Mutating a nanobody against ribonuclease VapC

The target was ribonuclease VapC from the Patescibacteria group, possibly a single domain of it: MEKIVIDTDILINYWRGEVAPLSELLKQGAEGSLELVASPIMLFEFYSGLELESPASRERADLLFSQFFIQDVTPPIAKLAAQLVRKNKLEGKVGKLDVLIAATAMILGAKLLTENRRHFTLIPGVHFVE

The starting nanobody, numbered sequentially along its chain, was: DVQLVESGGGLVQAGGSLRVSCAASGRSVNDYNMGWFRQAPGKEREFVAAILWFIDSTYYADSVKGRFTISRDSAKNTVYLQMNSLKPEDTAVYYCAANRRGPLSRFERGLGLDYWGQGTQVTVSS

Predicted complex (target, then binder):
């Protein structure tokens, strides 16, 4: 089964009414033809938004994330992210959270869906959803 | 691994209330998506309610919305189903089920549910 890690910018765009590309992927995930993956990092980034102050907004966000497999940031993921930073000299060039998201995709053998591929191009081994 | 044991089933008159419990052992209920299914005689097992490990919201089959409430008590390592305004069509064996990380849509269809209790009988008389 194909696995796709969804970056926060995709989730934010969907939340604001830009239903593609996530709407079709949500259907496929529900049908079991692929697995949508989110990281606790994305939960942190998404739920910290001021739009989430109301209980109604948090309930709506819960429903969105209920459609995802939530992949913990495990020690292997953290260690791979650290290796990527060290061996490719990424300090100051790529955000540490982005490296952790990339490492998550790499450990799972998943593709990454993002509107900001440029944040990830310095990280070797990332495969993007085309 | 988690083991699940249901309790609290019984005979109740229509309009009445009953709470069934799902006691977990081996692992914390906070580490699992947890929920309830039911199976009436001659029918397929159907989804009733779920609570996911990482969010506060609860989810229900349309047939029980507004009447049933799922809750989690971490101190007792137990998940409850409070059933109010019971109807004869609620008569079934109620099963507690769990998985680790699957999405709600797969949970609702009974897909990827690795852990099941043995069930508790709920009978609603007219």
């Amino acid at each position: 089964m194909e696995k796709i890690v969804i970056d926060t910018d995709i989730l934010i765009n969907y939340w604001r009414g830009e239903v593609a590309p996530l709407s079709e992927l949500l259907k496929q995930g529900a049908e079991g033809s692929l697995e949508l993956v989110a990281s606790p990092i994305m939960l942190f980034e998404f739920y910290s938004g001021l739009e989430l102050e109301s209980p109604a907004s948090r309930e709506r966000a819960d429903l969105l994330f209920s459609q995802f497999f939530i992949q913990d940031v495990t020690p292997p993921i953290a260690k791979l992210a650290a290796q990527l930073v060290r061996k490719n000299k990424l300090e100051g060039k790529v955000g540490k959270l982005d490296v952790l998201i990339a490492a998550t995709a790499m450990i799972l053998g998943a593709k990454l869906l993002t509107e900001n591929r440029r944040h990830f191009t310095l990280i070797p081994g990332v495969h993007f959803v085309e | 691994d988690v083991q699940l044991v249901e309790s609290g089933g019984g005979l109740v008159q229509a309009g009445g209330s009953l709470r069934v419990s799902c006691a977990a052992s081996g692992r914390s209920v906070n580490d699992y998506n947890m929920g309830w299914f039911r199976q009436a005689p001659g029918k397929e097992r159907e989804f009733v309610a779920a609570i996911l490990w990482f969010i506060d919201s609860t989810y229900y089959a349309d047939s029980v919305k507004g009447r049933f409430t799922i809750s989690r008590d971490s101190a007792k390592n137990t998940v409850y189903l409070q059933m109010n305004s019971l109807k004869p069509e609620d008569t079934a064996v109620y099963y507690c089920a769990a998985n680790r990380r699957g999405p709600l849509s797969r949970f609702e269809r009974g897909l990827g549910l690795d852990y099941w209790g043995q069930g508790t009988q709920v009978t609603v008389s007219s």

Every structure and binding outcome here was computed, and none came from experiment.

1. I55->F/Y59->H: predicted binding deteriorated sharply versus the running best, the starting design. In the nanobody's CDR2, I55 had rested against the target's D62 and Y59 against its L63. The variant could not be placed reliably on the target. A bulkier ring at 55 or a smaller, more polar one at 59 may have spoiled the fit along this helix.

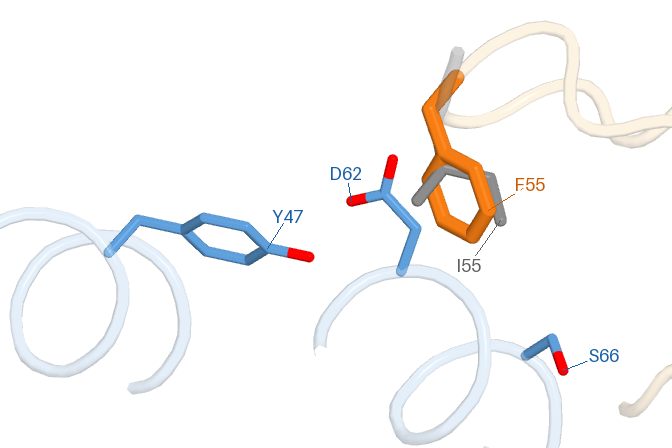
I55->F near target Y47, D62 and S66, with the old side chain gray, the new one orange and target residues blue. In every panel, a dashed line is a polar contact in that particular model; a bond that most other predictions lack is treated as absent in the text.

2. Swapped into the running best, R109->F severely impaired predicted binding. This CDR3 arginine had donated a hydrogen bond to the backbone of target A30. Phenylalanine has no side-chain donor, which may have contributed, although the modelled complex was too uncertain to show a cause.

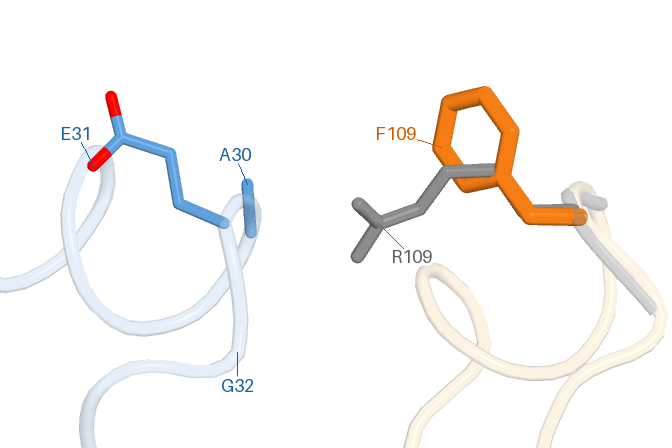
R109->F, laid onto the earlier design's pose, with target A30, E31 and G32.

3. Against the running best, G102->S/S105->R likely lost on binding by a wide margin. In CDR3, G102 had grazed target F69 and S105 had sat against target A30. Both mutations enlarged small residues, so crowding was plausible, but no dependable pose emerged and neither could be blamed alone.

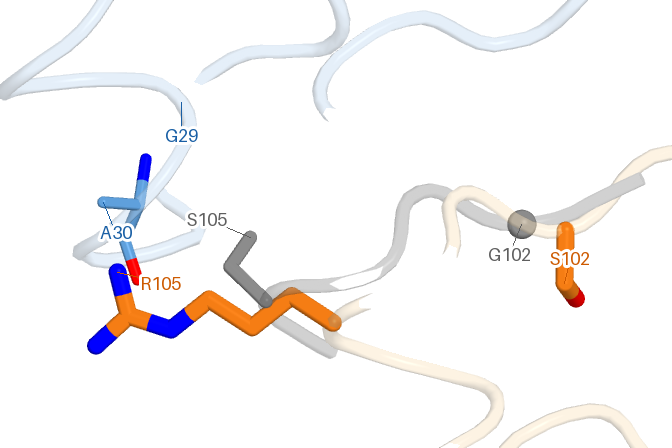
G102->S/S105->R with target G29 and A30.

4. For F54->L, the result was a large drop in predicted binding. The CDR2 phenylalanine had nestled among target L43, F65 and I70, and without it the binding mode became uncertain. Leucine is also hydrophobic, so this patch probably needed the size or flat face of the ring.

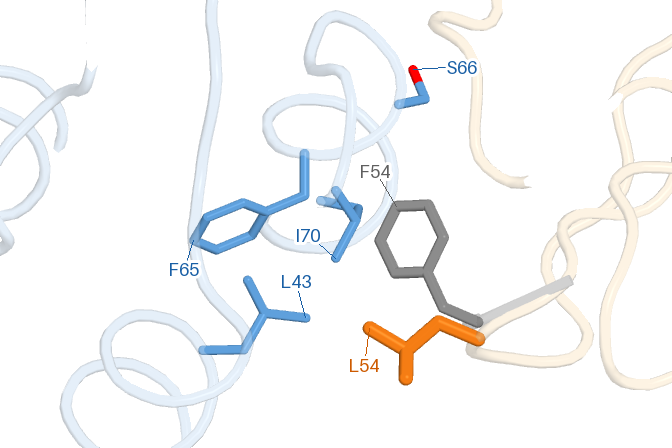
F54->L with target L43, F65, S66 and I70.

5. L52->K/I55->S: modelled binding fell far below that of the running best. These CDR2 residues had lain against target S66 and D62, respectively, and the variant found no well-defined placement. Exchanging hydrophobic side chains for charged and polar ones may have weakened packing, even beside polar target residues.

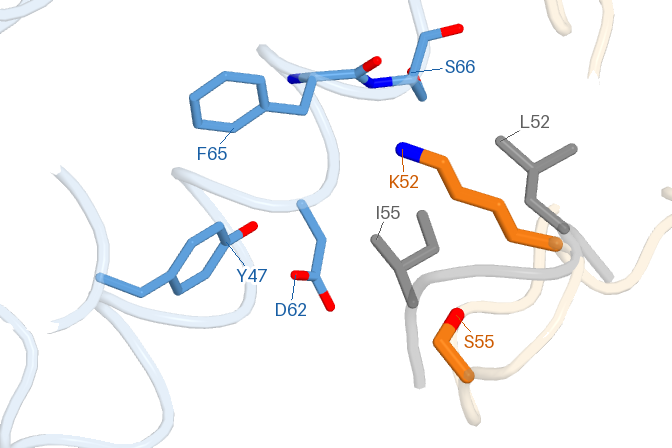
L52->K/I55->S, laid onto the earlier design's pose, with target Y47, D62, F65 and S66.

6. Introduced into the running best, D56->H impaired predicted binding. The CDR2 aspartate had only brushed target D62, yet the variant's pose was unreliable. Removing a negative charge beside another might have seemed helpful, and the contacts did not explain the loss.

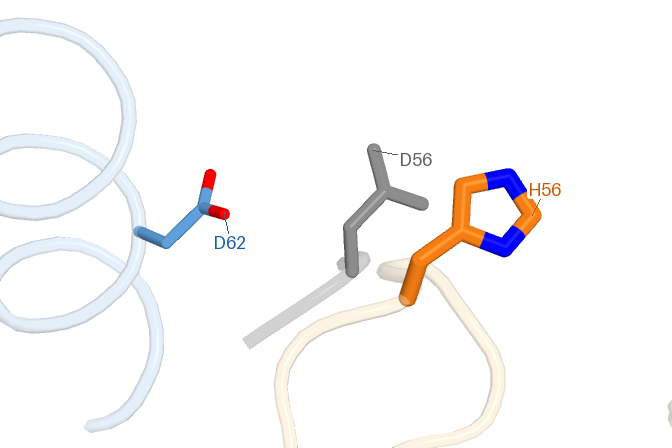
D56->H with target D62.

7. Against the running best, W53->L likely lost heavily on binding. The CDR2 tryptophan had covered target I70, whereas the leucine variant had no convincing position on the target. The smaller side chain presumably could not bury this hydrophobic residue as the broad indole had.

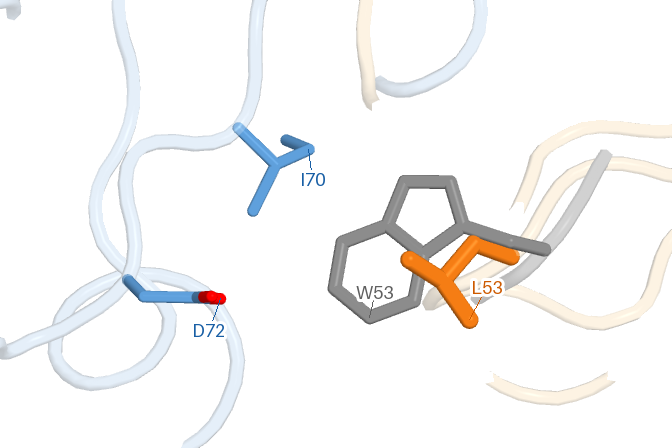
W53->L with target I70 and D72.

8. The outcome for R101->Y was much weaker predicted binding. In CDR3, R101 had leaned on target F69 and formed a salt bridge with target D72. Tyrosine gave up the charge and introduced a rigid ring, either of which might have mattered, but the complex was too poorly defined to tell.

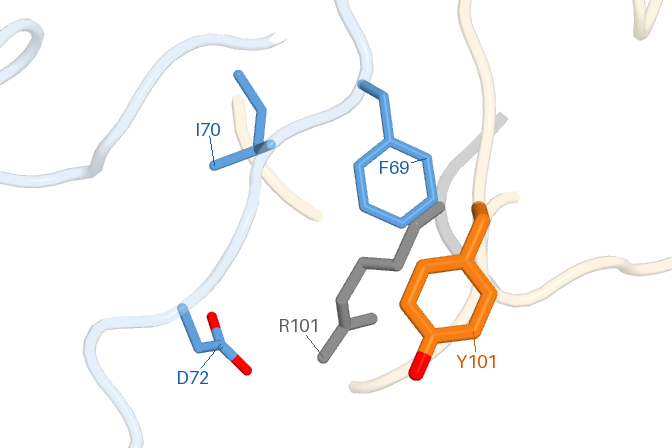
R101->Y, laid onto the earlier design's pose, with target F69, I70 and D72.

9. W53->I/F54->L: predicted binding deteriorated greatly versus the running best. Both CDR2 rings facing target L43, F65 and I70 were removed, and no trustworthy pose remained. This agreed with the single mutations in suggesting that smaller aliphatic side chains covered the patch poorly.

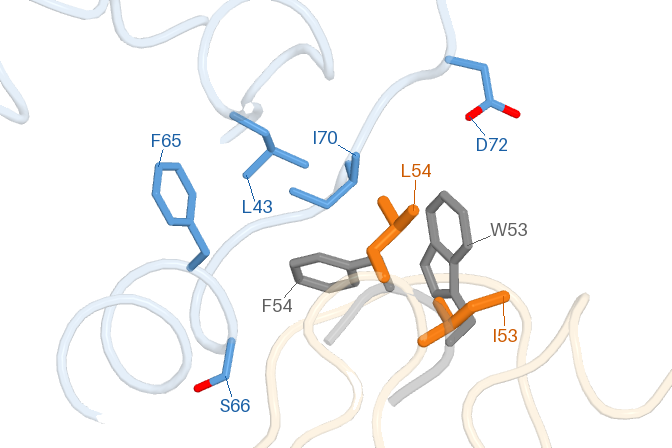
W53->I/F54->L, laid onto the earlier design's pose, with target L43, F65, S66, I70 and D72.

10. Placed in the running best, G102->F/R109->V greatly impaired modelled binding. The variant put a large ring where glycine had skimmed target F69, and removed the side chain that hydrogen-bonded to the backbone of target A30. Its placement was uncertain, and the two effects could not be separated.

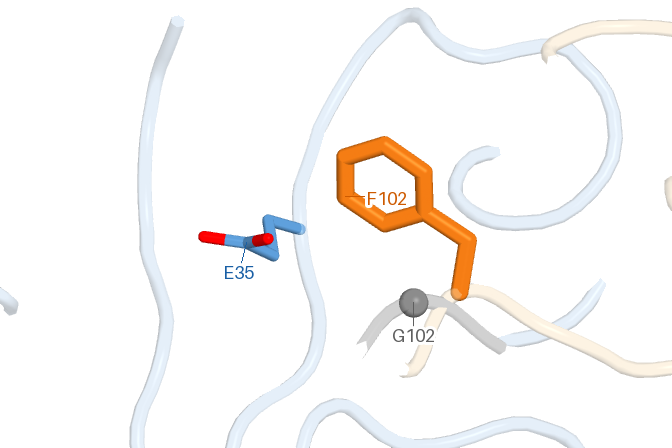
G102->F with target E35.

11. Against the running best, I55->D/R101->I likely fared far worse on binding. The first mutation put a negative charge where isoleucine had met target D62, inviting repulsion. The second removed the salt bridge to target D72 and left no polar group in its place. Either could have contributed, as no credible pose was obtained.

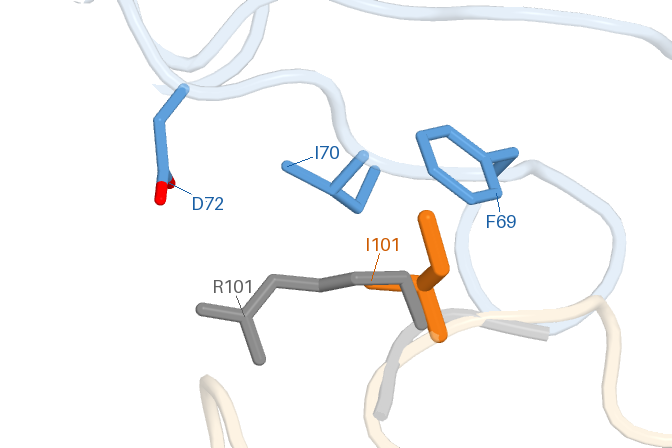
R101->I, laid onto the earlier design's pose, with target F69, I70 and D72.

12. For R101->N/R109->Y, the result was improved predicted binding, and this variant became the running best. N101 gave up the salt bridge but stayed against target F69 and hydrogen-bonded to the backbone of target I70. Y109 made no persistent target contact, while the nanobody's P103 and R106 gained contact with F69. The short amide may have let CDR3 settle more closely, though neither mutation was tested alone. Evidently, neither arginine's polar contact was indispensable.

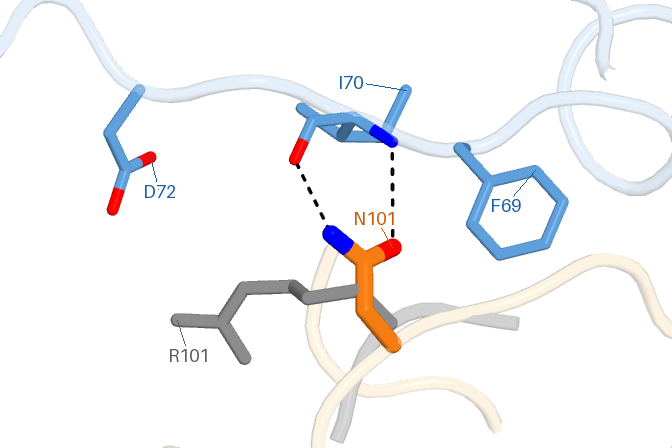
R101->N with target F69, I70 and D72.

13. G102->Y: predicted binding deteriorated steeply versus the new running best. Glycine had lightly touched target F68 and F69, but tyrosine held no lasting contact, and the neighbouring N101 lost its hydrogen bond to target I70. New hydrogen bonds from the nanobody's D56 and Y59 to target D62, and contact between its P103 and target F68, did not compensate. A side chain at 102 probably disturbed the shape of CDR3.

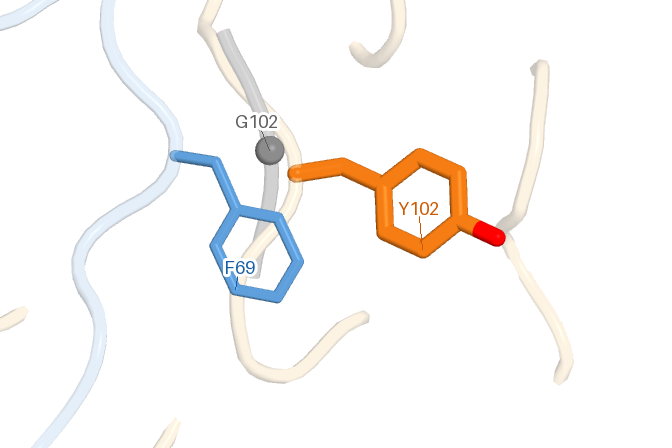
G102->Y with target F69.

14. Swapped into the running best, D56->Y/S57->T impaired predicted binding. Y56, like the aspartate, only grazed target D62. T57 kept a hydrogen bond and packing with D62 but lacked the backbone hydrogen bond that serine had made. The nanobody's Y59 gained a bond to the backbone of D62, so the changes suggested a small, unfavorable shift of CDR2 that either mutation could have caused.

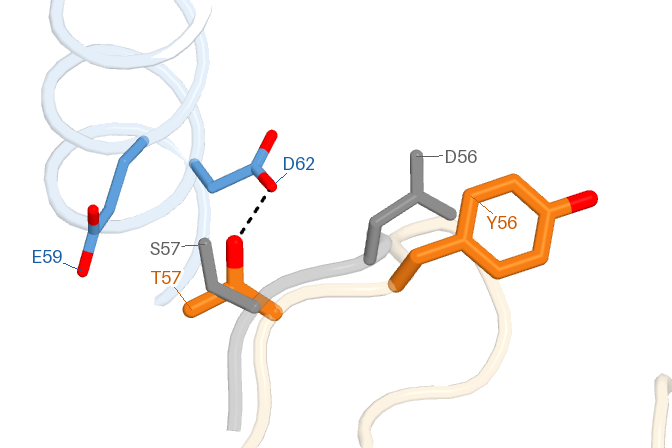
D56->Y/S57->T with target E59 and D62.

15. Against the running best, L104->W likely lost badly on binding. This CDR3 leucine had formed a backbone-to-backbone hydrogen bond with target S66, and the variant could not be positioned with any certainty. Tryptophan has the same backbone groups, so its bulk may have prevented the close approach that the bond required.

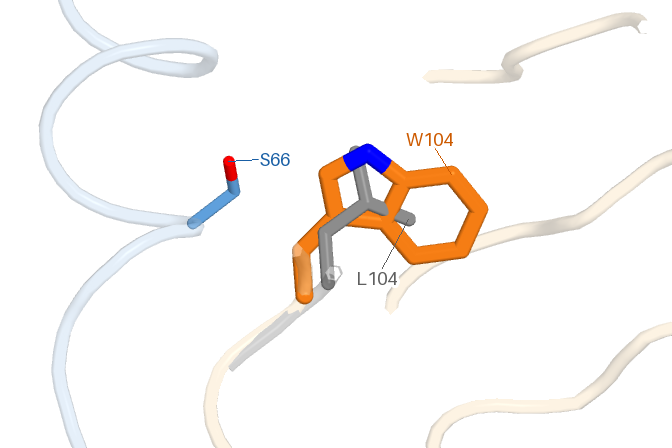
L104->W with target S66.

16. The outcome for R106->Y was stronger predicted binding, and the mutation was carried forward into the running best. The CDR3 arginine had lain against target F69, and tyrosine kept that contact while also reaching target G32. The nanobody's S105 gained packing and a hydrogen bond to the backbone at target A30, and its Y59 regained contact with target L63. A flat ring plausibly suited the surface between a phenylalanine and a glycine better than a flexible, charged chain.

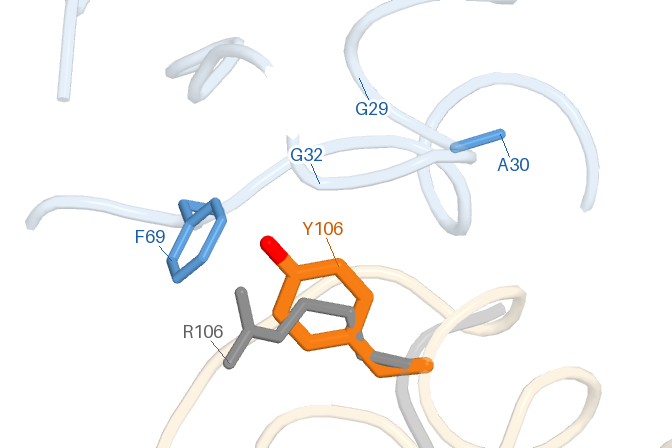
R106->Y with target G29, A30, G32 and F69.

17. G102->I: modelled binding deteriorated drastically versus the running best. Isoleucine touched target F68 and F69 as faintly as glycine had. Elsewhere, the nanobody's Y59 came away from target L63, N101 came away from F69, and S105 lost its hydrogen bond to target A30. A salt bridge from the nanobody's R100 to target D72 and a backbone hydrogen bond from its D56 to target D62 did not make up for this. Again, the loop seemed to need glycine's small size or backbone freedom.

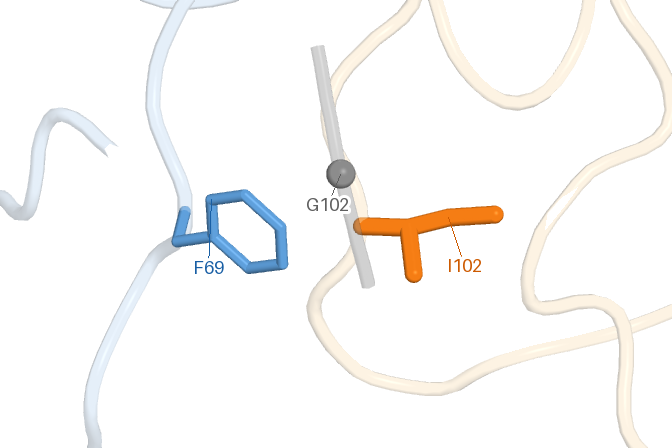
G102->I with target F69.

The best design overall was variant 16, which carried R101->N/R106->Y/R109->Y. It was predicted to bind far better than the starting nanobody, with moderate confidence in its modelled interface. Its sequence was: DVQLVESGGGLVQAGGSLRVSCAASGRSVNDYNMGWFRQAPGKEREFVAAILWFIDSTYYADSVKGRFTISRDSAKNTVYLQMNSLKPEDTAVYYCAANRNGPLSYFEYGLGLDYWGQGTQVTVSS

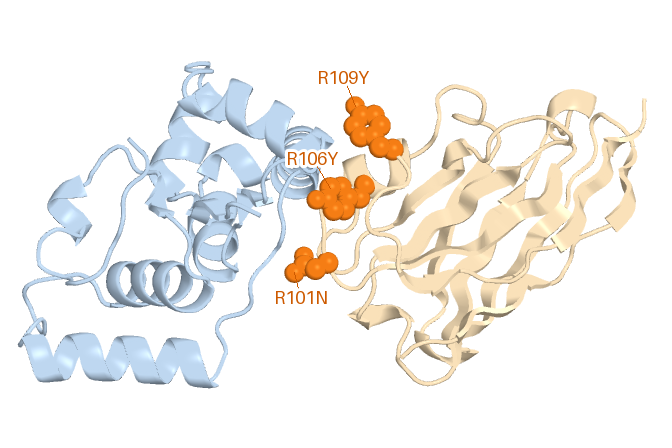
The whole final complex, with the target pale blue, the nanobody pale orange and the side chains that differ from the start shown as orange spheres.

For this target, the predictions favored large aromatic side chains at nanobody positions 53 and 54, covering target F65 and I70. The rest of the CDR2 interface retained hydrophobic L52 and I55 against target S66 and D62, a small hydrogen-bonding S57 at D62, and Y59 against target L63. These last four positions were changed only in pairs, so their individual needs were less certain.

In CDR3, the predictions favored a short amide at 101 bonding to the backbone of target I70, glycine at 102, and a tyrosine at 106 spanning target G32 and F69. P103 lay against target Q67 and F69, and a moderately sized L104 kept its backbone bond with target S66. S105 and Y109 both met target A30 in the final model, although Y109 was never tested on its own.

The changes to avoid, by these predictions, were shrinking the rings at 53 and 54, adding bulk at 102 or 104, and replacing D56 with histidine. Tyrosine at 101 and phenylalanine at 109 were also disfavored in the starting design, so an aromatic ring helped only in the right place. A salt bridge to target D72 appeared dispensable, and close packing around target F69 and I70 seemed to matter more.